# Reading a nanobody interface, swap by swap

The target is an Rrf2 family transcriptional regulator from Hyphomicrobiales.

Target sequence: MKRDSRLSIVLHGLLHMQAQGKPMTSAELALCMDTNPVVVRRTMAGLRENGLVSSEKGHGGGWTIARPLAGISLLDIHESLGEPDVVGFSNKDESPGCLIERAVNRELDAAMDEMRAVFTARMRAITLADIWDSVREPFNAHHNYRKDHPDDA

Starting nanobody, numbered sequentially along the chain: QVQLQESGGGLVQTGGSLRLSCKASGRTSDVREIAWSRQAPGKQREFVASIRFLSGRTYYSGSVKGRFTVSRDNAKETVYLQMNDLKPEDSAVYYCAARETLWPDFSLSTYDYWGRGTQVTVSS

Predicted starting complex, target first:
């Protein structure tokens, strides 16, 4: 896949939330997610509805991760975004009585079901903790530097 | 590795215009943003403007918003800074910088690669 997906963009925002260790505003998330605060609020509301993030209003408030990272799978995030089917074929019903076309479509449907099952199982097995462990050092270094040098912006 | 080369600096009178160029070379496929910063004598380097490579979104410091425009020519791997209505306080060495990861702010410490800078001098 050549372009960033909604899943990849949301993961980027969630990893910054983890690294910052305090609530992040929709404006801050918009900068690291390369979007605007309205889109961020809509996206995070979907994650909140599924218990993946929480929000606090007011000064000093913002978005936080609501569960341990090991308790959040890629599948949890994907489903919270309302993603359409990843793969699909168009079935044509215009071939009346064609036993061969119906048999071919049945085999294609079975293959697609297998592909969807593999994809789902893989996304369930990968957690936010797994992804965080692979990238945490550069993220932590930046956020620790900012806490230690607040005037260096 | 990414290498950045600024050009287009020079001397201009107050109210005038200049266009700076930042040419990126090397492994530029992972670059997500190029920014302009500047440093006047005796002052800290400061963020000026930036452009995001995927979205095309642009950002400006308050001191330059409305006067400066950042743009990109994707075919040439070049980012431009058009500076209009220049003032003596715009005098500085201008640097371009690139980062491969987007961050929730424009802290200069988050930029991975830096050019050598080009001098802009605005006379009274």
């Amino acid at each position: 896949m050549k372009r960033d997906s909604r899943l990849s963009i949301v993961l980027h925002g969630l990893l910054h939330m983890q690294a910052q260790g305090k609530p992040m505003t929709s404006a801050e998330l918009a900068l690291c997610m390369d979007t605007n605060p309205v889109v961020v609020r809509r996206t995070m509301a979907g994650l909140r509805e599924n218990g993946l993030v929480s929000s606090e209003k007011g000064h000093g408030g913002g978005w936080t991760i609501a569960r341990p990272l090991a308790g959040i799978s890629l599948l949890d995030i994907h489903e919270s975004l309302g993603e359409p089917d990843v793969v699909g074929f168009s079935n044509k019903d215009e071939s009346p009585g064609c036993l061969i076309e119906r048999a071919v479509n049945r085999e294609l449907d079975a293959a697609m079901d297998e592909m969807r099952a593999v994809f789902t199982a893989r996304m369930r097995a990968i957690t936010l903790a797994d992804i965080w462990d692979s990238v945490r050092e550069p993220f932590n270094a930046h956020h620790n530097y900012r806490k230690d040098h607040p005037d260096d912006a | 590795q990414v290498q950045l080369q600024e050009s287009g600096g020079g001397l201009v009178q107050t109210g005038g215009s200049l266009r700076l160029s930042c040419k990126a070379s090397g492994r530029t496929s992972d670059v997500r943003e190029i920014a302009w910063s500047r440093q006047a004598p005796g002052k800290q380097r400061e963020f000026v403007a930036s452009i995001r490579f995927l979205s095309g979104r642009t950002y400006y410091s308050g001191s330059v918003k409305g006067r400066f425009t950042v743009s990109r020519d994707n075919a040439k791997e070049t980012v431009y800074l058009q500076m209009n209505d220049l003032k003596p306080e715009d005098s500085a060495v201008y640097y371009c910088a690139a980062r491969e990861t987007l961050w929730p702010d424009f802290s200069l410490s988050t930029y991975d690669y830096w050019g050598r800078g080009t001098q802009v001098t605005v006379s009274s």

Every structure here is computed, and every verdict on binding comes from a prediction about the interface, not from a measurement.

## Around position 104 in CDR3

What does Pro104→Glu do to the starting nanobody, our first template? The swap is expected to hurt. The binder's proline rests against the target's His16, Met24 and Glu28. Glutamate stays against the latter two, hydrogen-bonds to His16 and forms a salt bridge with the target's Arg146. Those gains may be outweighed by the loss of proline's ring, which restrains the loop's backbone.

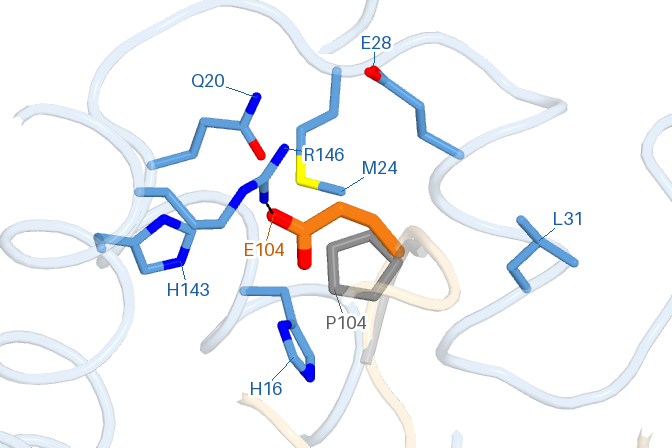
Pro104→Glu near His16, Met24, Glu28 and Arg146, with the old side chain in gray, the new one in orange and target residues in blue. Throughout, dashed lines are the polar contacts of just the one model drawn; the discussion ignores those that don't recur across predictions.

How does a variant with Arg52→Asn, Leu54→Glu and Pro104→Gly fare? The predicted effect is strongly negative, and no reliable binding arrangement emerges. In the template's CDR2, Arg52 forms a salt bridge with the target's Asp34 and a hydrogen bond to its Leu31 backbone, while Leu54 grazes Asp4 and Asp34. Glutamate near those acids could be repelled, and glycine could loosen CDR3, but the swaps cannot be judged separately.

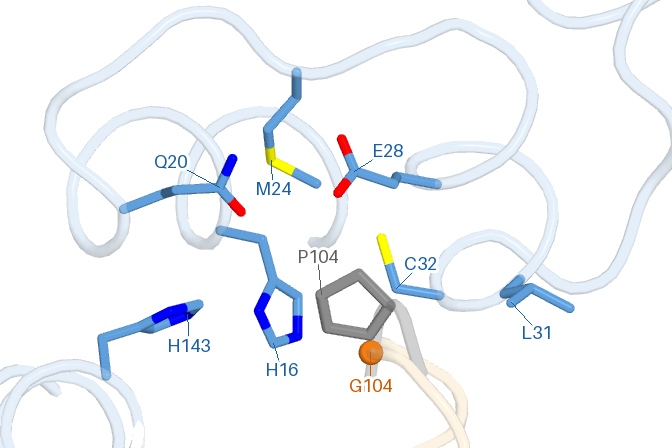
Pro104→Gly near the target's His16, Met24 and Glu28, with the variant laid onto the template's pose.

What about Pro104→His? This is predicted to diminish binding. Histidine keeps the contacts with the target's Met24 and Glu28 but trades His16 for a hydrogen bond to Gln20. Next door, the binder's Trp103 gains a backbone hydrogen bond with the target's Cys32. As with glutamate, new polar contacts do not seem to make up for the proline.

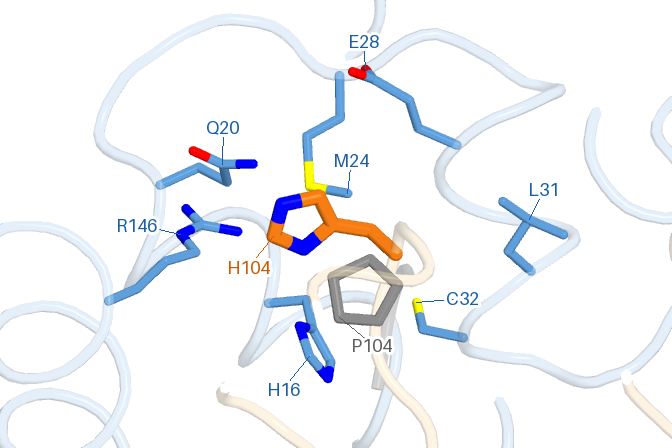
Pro104→His among the target's His16, Gln20, Met24 and Glu28.

And Pro104→Ile? It is expected to hurt badly. Isoleucine leaves proline's partners and leans on the target's Cys32 and Arg146. The binder gains hydrogen bonds to Asp34 and His142, but its Arg52 loses the salt bridge, Arg57 leaves the target's Thr35, and Leu102 loses a backbone hydrogen bond to the target's His12. Such scattered changes suggest that Pro104 helps position the wider interface. It stays in the template.

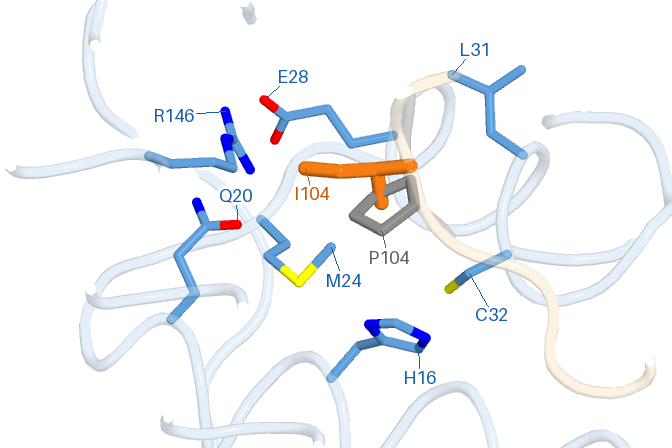
Pro104→Ile with the target's His16, Met24, Glu28, Cys32 and Arg146.

## Across CDR2 and CDR3

What happens with Arg52→Phe, Tyr59→Phe and Ser107→Tyr together? The combination is predicted to boost binding, and it becomes the template. Phe52 gives up arginine's salt bridge and hydrogen bond to lie against the target's Leu31 and Asp34, and Phe59 keeps tyrosine's contact with Leu31. The binder's Leu54 and Ser55 gain backbone hydrogen bonds to Asp34, while Arg57 stops leaning on Thr35.

In CDR3, Ser107 had no lasting partner. Tyrosine reaches the target's His142, Tyr145, Arg146, His149, Asp152 and Ala153, and hydrogen-bonds to the backbone of Arg146 and His149. Covering this C-terminal patch is a plausible benefit, although the credit belongs to all three swaps jointly.

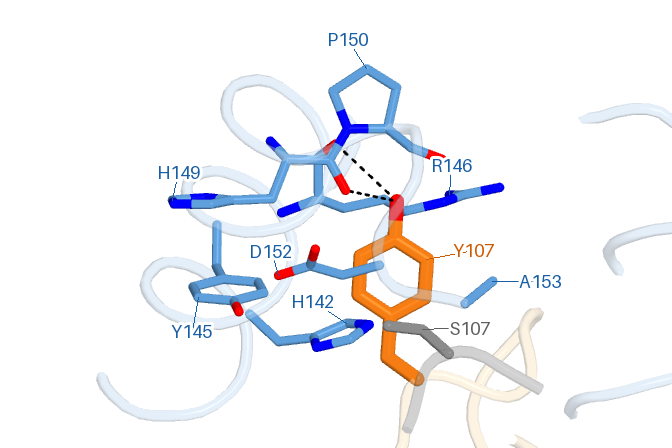
Ser107→Tyr beside the target's His142, Tyr145, Arg146, His149, Asp152 and Ala153.

Does Glu100→Met, early in CDR3, make a difference? It is expected to help, and the template now carries it too. Neither side chain touches the target consistently, so the contacts do not explain the gain. Removing a charge might change how the loop settles, but that is a guess.

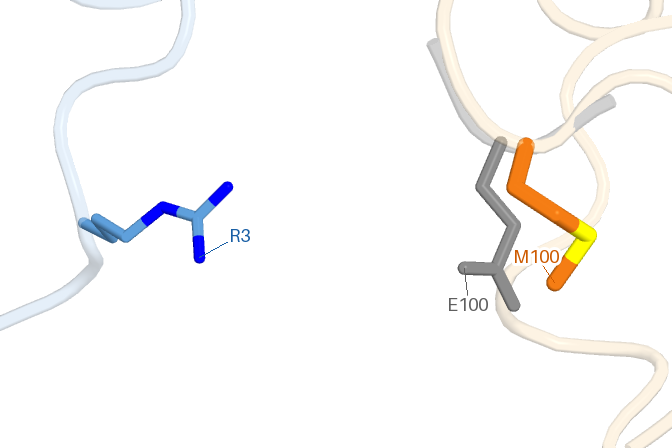
Glu100→Met, drawn with the target's Arg3.

Where does Tyr107→Ile lead? Predicted binding is about the same, so the template keeps tyrosine. Isoleucine still meets the target's His142, Tyr145, Asp152 and Ala153, but loses Arg146 and His149 along with the hydrogen bonds to their backbone. The binder's Asp105 picks up a contact with Ala153. Apparently a branched hydrophobic side chain can serve here without a ring or a hydroxyl.

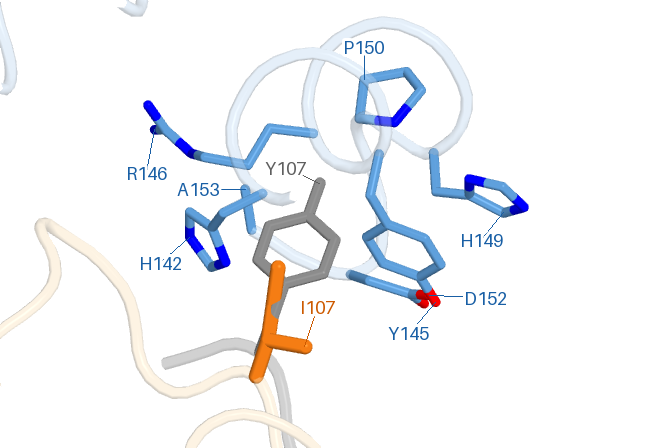
Tyr107→Ile beside the target's His142, Tyr145, Asp152 and Ala153.

What comes of Phe59→His, Leu102→Tyr and Tyr107→Trp? Together they are predicted to diminish binding sharply, leaving the nanobody's placement uncertain. The template's Leu102 nestles against the target's Cys32 and Asp34, and its backbone hydrogen-bonds to His12 and His16. Larger rings at 102 and 107 might crowd the interface, and histidine at 59 is a more polar partner for the target's Leu31. Any of these could contribute.

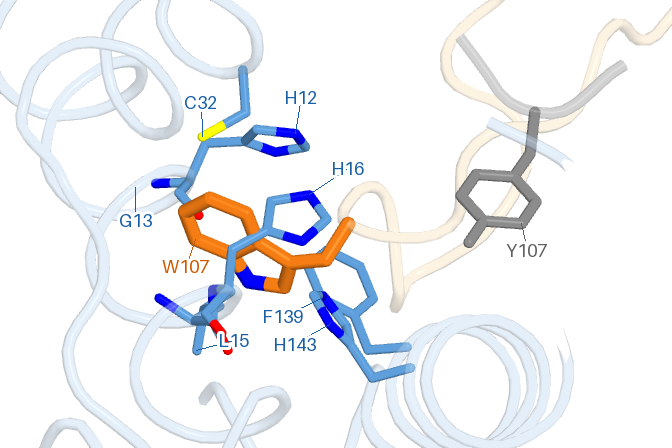
Tyr107→Trp with the variant laid onto the template's pose, and target residues including His12, His16, Phe139 and His143.

## CDR1, CDR2 and the target's Asp34 loop

How does Arg57→Glu play out in CDR2? The predicted effect is heavily negative, with no dependable model of the complex. In the current template, Arg57 hydrogen-bonds to the backbone of the target's Thr35 and lies against Asn36. Glutamate is shorter and cannot donate a hydrogen bond to a backbone carbonyl, and it brings negative charge to a loop that already holds Asp34. Either could explain the loss.

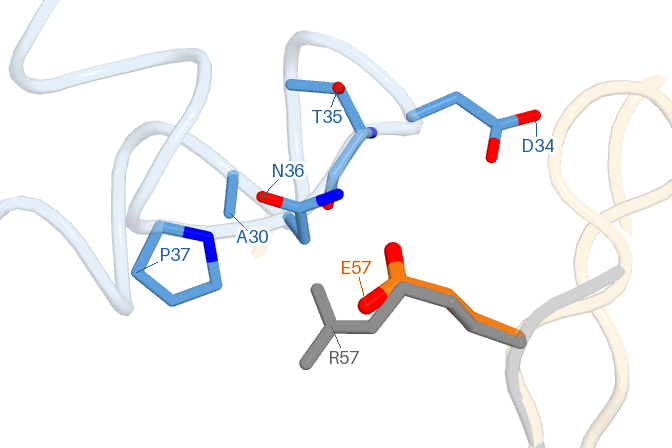
Arg57→Glu near the target's Asp34, Thr35 and Asn36, with the variant laid onto the template's pose.

What does Arg32→His do in CDR1? This swap is expected to hurt a great deal. Both side chains only brush the target's Asp34, so the local contacts offer little explanation. The losses appear in CDR3, where Pro104 leaves the target's His143, Asp105 loses its hydrogen bond to His142, and Tyr107 leaves Tyr145. Arg32 may support that loop indirectly.

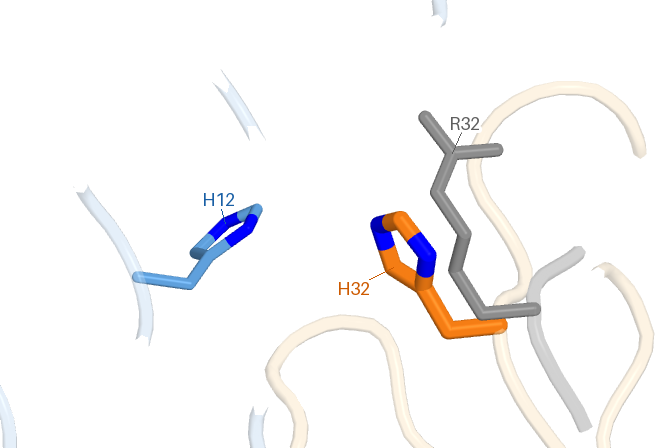
Arg32→His, drawn with the target's His12.

And Arg32→Val combined with Leu54→Ile and Tyr107→Gln? Predicted binding drops steeply. Neither Val32 nor Gln107 keeps a lasting hold on the target, and Ile54 retains the backbone hydrogen bond to Asp34 without leucine's snug contact. The binder's Trp103 gains the target's His143, but Pro104 loses it, and Asp105 loses both its hydrogen bond to His142 and its salt bridge with Arg146. This echoes the previous variant, though Val32 cannot be singled out.

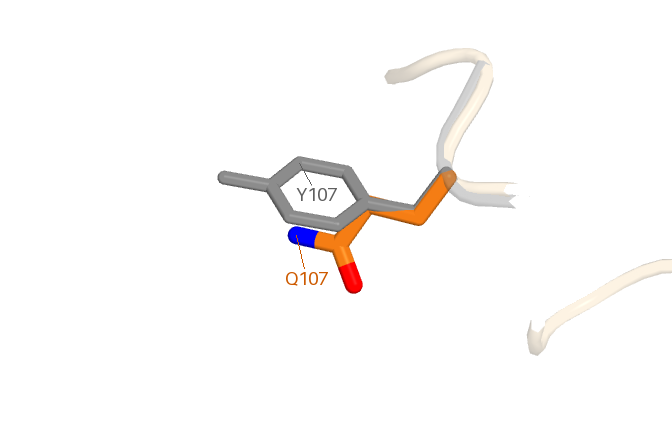
Tyr107→Gln with the old binder laid onto the new pose, and no target residue close enough to draw.

What about Leu54→Asp on its own? The predicted effect is roughly neutral, and leucine stays. Aspartate gives up leucine's contacts with the target's Asp34 and forms a salt bridge with its Arg3, while sitting near the like charges of Asp4 and Asp34. The backbones of the binder's Ser29 and Val31 also hydrogen-bond to Arg3, but Arg32 comes close to that positive charge, and Ser55 sits less closely against Asp34. Gains and costs seem to cancel.

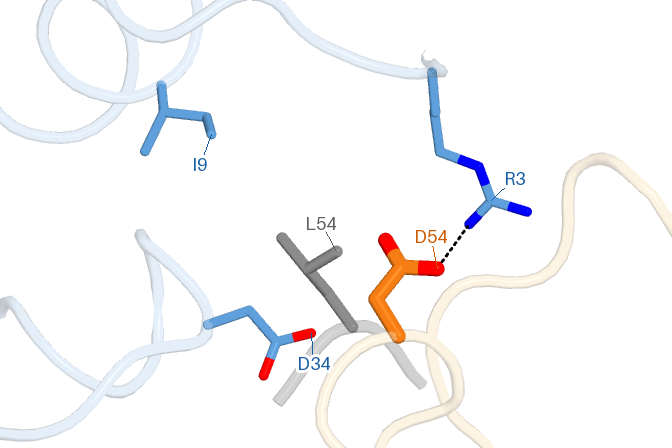
Leu54→Asp near the target's Arg3, Ile9 and Asp34.

## CDR3 and its CDR2 neighbors

How do Ser55→Leu, Pro104→Arg and Tyr107→Arg fare as a set? They are expected to hurt severely, and the prediction settles on no trustworthy complex. The template's Ser55 hydrogen-bonds to the target's Asp34 through both backbone and side chain, and leucine has no hydroxyl to offer. The variant also removes the proline and puts two positive charges near the target's Arg146. How much each change costs is unresolved.

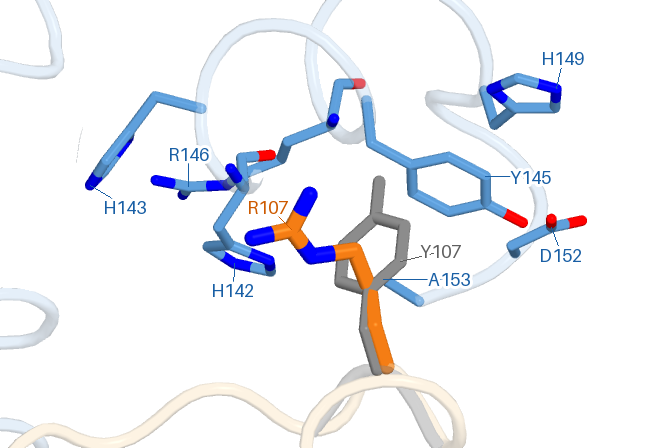
Tyr107→Arg near the target's His142, Tyr145 and Arg146, with the variant laid onto the template's pose.

What follows from Phe52→Pro, Leu54→Gly and Trp103→Phe? The predicted effect is strongly negative, and the binding geometry cannot be trusted. In the template, Trp103 lies against the target's His16, Phe139 and His142, a cluster of rings that phenylalanine would probably cover less fully. Proline and glycine could also reshape CDR2 where it meets the target's Leu31 and Asp34. These remain possibilities, since nothing isolates them.

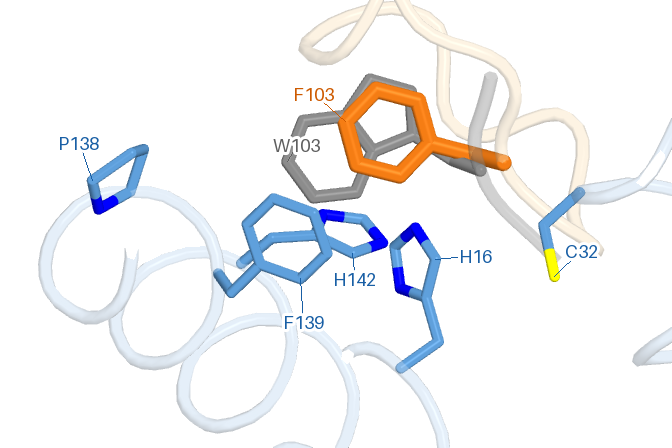
Trp103→Phe near the target's His16, Phe139 and His142, with the variant laid onto the template's pose.

What about Phe52→Leu, Pro104→Gly and Tyr107→Leu? This variant is predicted to diminish binding greatly and yields no convincing placement. The leucines offer less surface than the rings that met the target's Leu31 and C-terminal patch, and glycine frees the loop's backbone. Losing Pro104 is a reasonable suspect, given the single swaps there, but the leucines may share the blame.

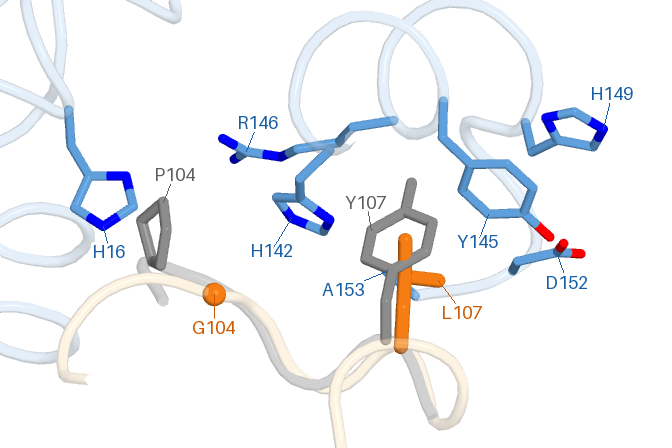
Tyr107→Leu and Pro104→Gly near the target's His16, His142, Tyr145 and Arg146, with the variant laid onto the template's pose.

Does Tyr107→Phe change anything? It is expected to hurt substantially, with no reliable complex to inspect. Phenylalanine lacks the hydroxyl that lets tyrosine's side chain hydrogen-bond to the backbone of the target's Arg146 and His149. Yet isoleucine lacks it too and is tolerated, so the lost bonds alone do not explain the result. Perhaps the ring needs that anchor, whereas the smaller isoleucine fits without it.

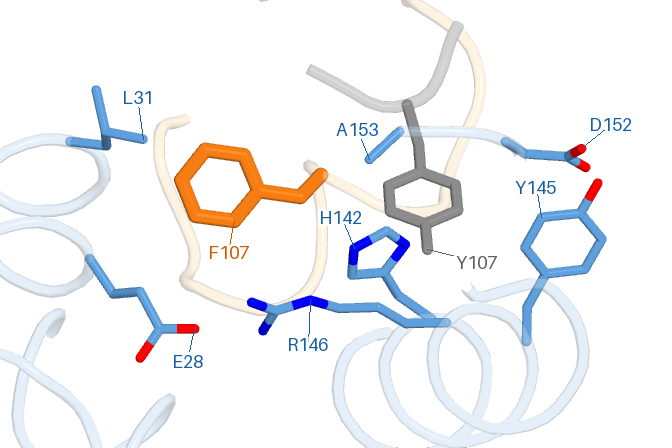
Tyr107→Phe near the target's His142, Tyr145 and Arg146, with the variant laid onto the template's pose.

## The whole interface

The best design overall carries Arg52→Phe, Tyr59→Phe, Glu100→Met and Ser107→Tyr. It is predicted to bind better than the starting nanobody, and its interface is modelled with confidence.

Final sequence: QVQLQESGGGLVQTGGSLRLSCKASGRTSDVREIAWSRQAPGKQREFVASIFFLSGRTFYSGSVKGRFTVSRDNAKETVYLQMNDLKPEDSAVYYCAARMTLWPDFYLSTYDYWGRGTQVTVSS

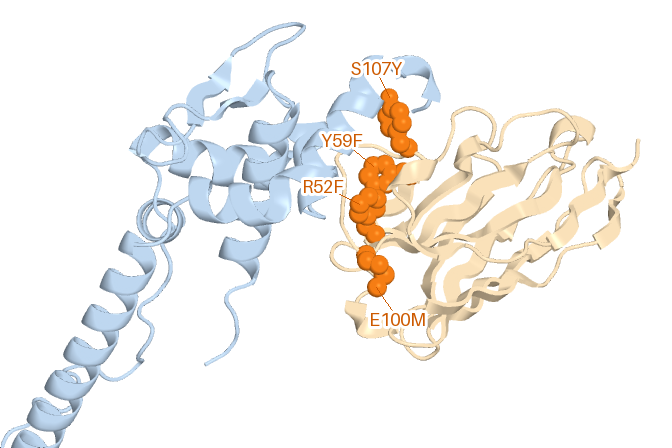
The final complex, with the target in pale blue, the binder in pale orange and side chains that differ from the start as orange spheres.

The predictions favor a CDR3 that spans the target's His12 and His16 helix and its C-terminal region. Rigid Pro104 is preferred over every replacement tried alone. Around it, the model has Leu102's backbone bonding to those histidines, Trp103's broad ring against Phe139, and acidic Asp105 paired with Arg146, though none is tested by a single swap. Position 107 does well with tyrosine or isoleucine, and methionine is favored over glutamate at 100.

The other anchor is the target's stretch from Leu31 to Asn36. The favored design covers Leu31 with Phe52, Phe59 and Phe106, offers Ser55's hydroxyl to Asp34, and reaches the Thr35 backbone with Arg57. Position 54 accepts leucine or aspartate.

The predictions argue against glutamate at 57, phenylalanine at 107, and replacing Pro104 or Arg32, even though that arginine hardly meets the target. They also caution against choosing a swap simply because it adds a hydrogen bond or salt bridge: at 104, such gains come with weaker predicted binding.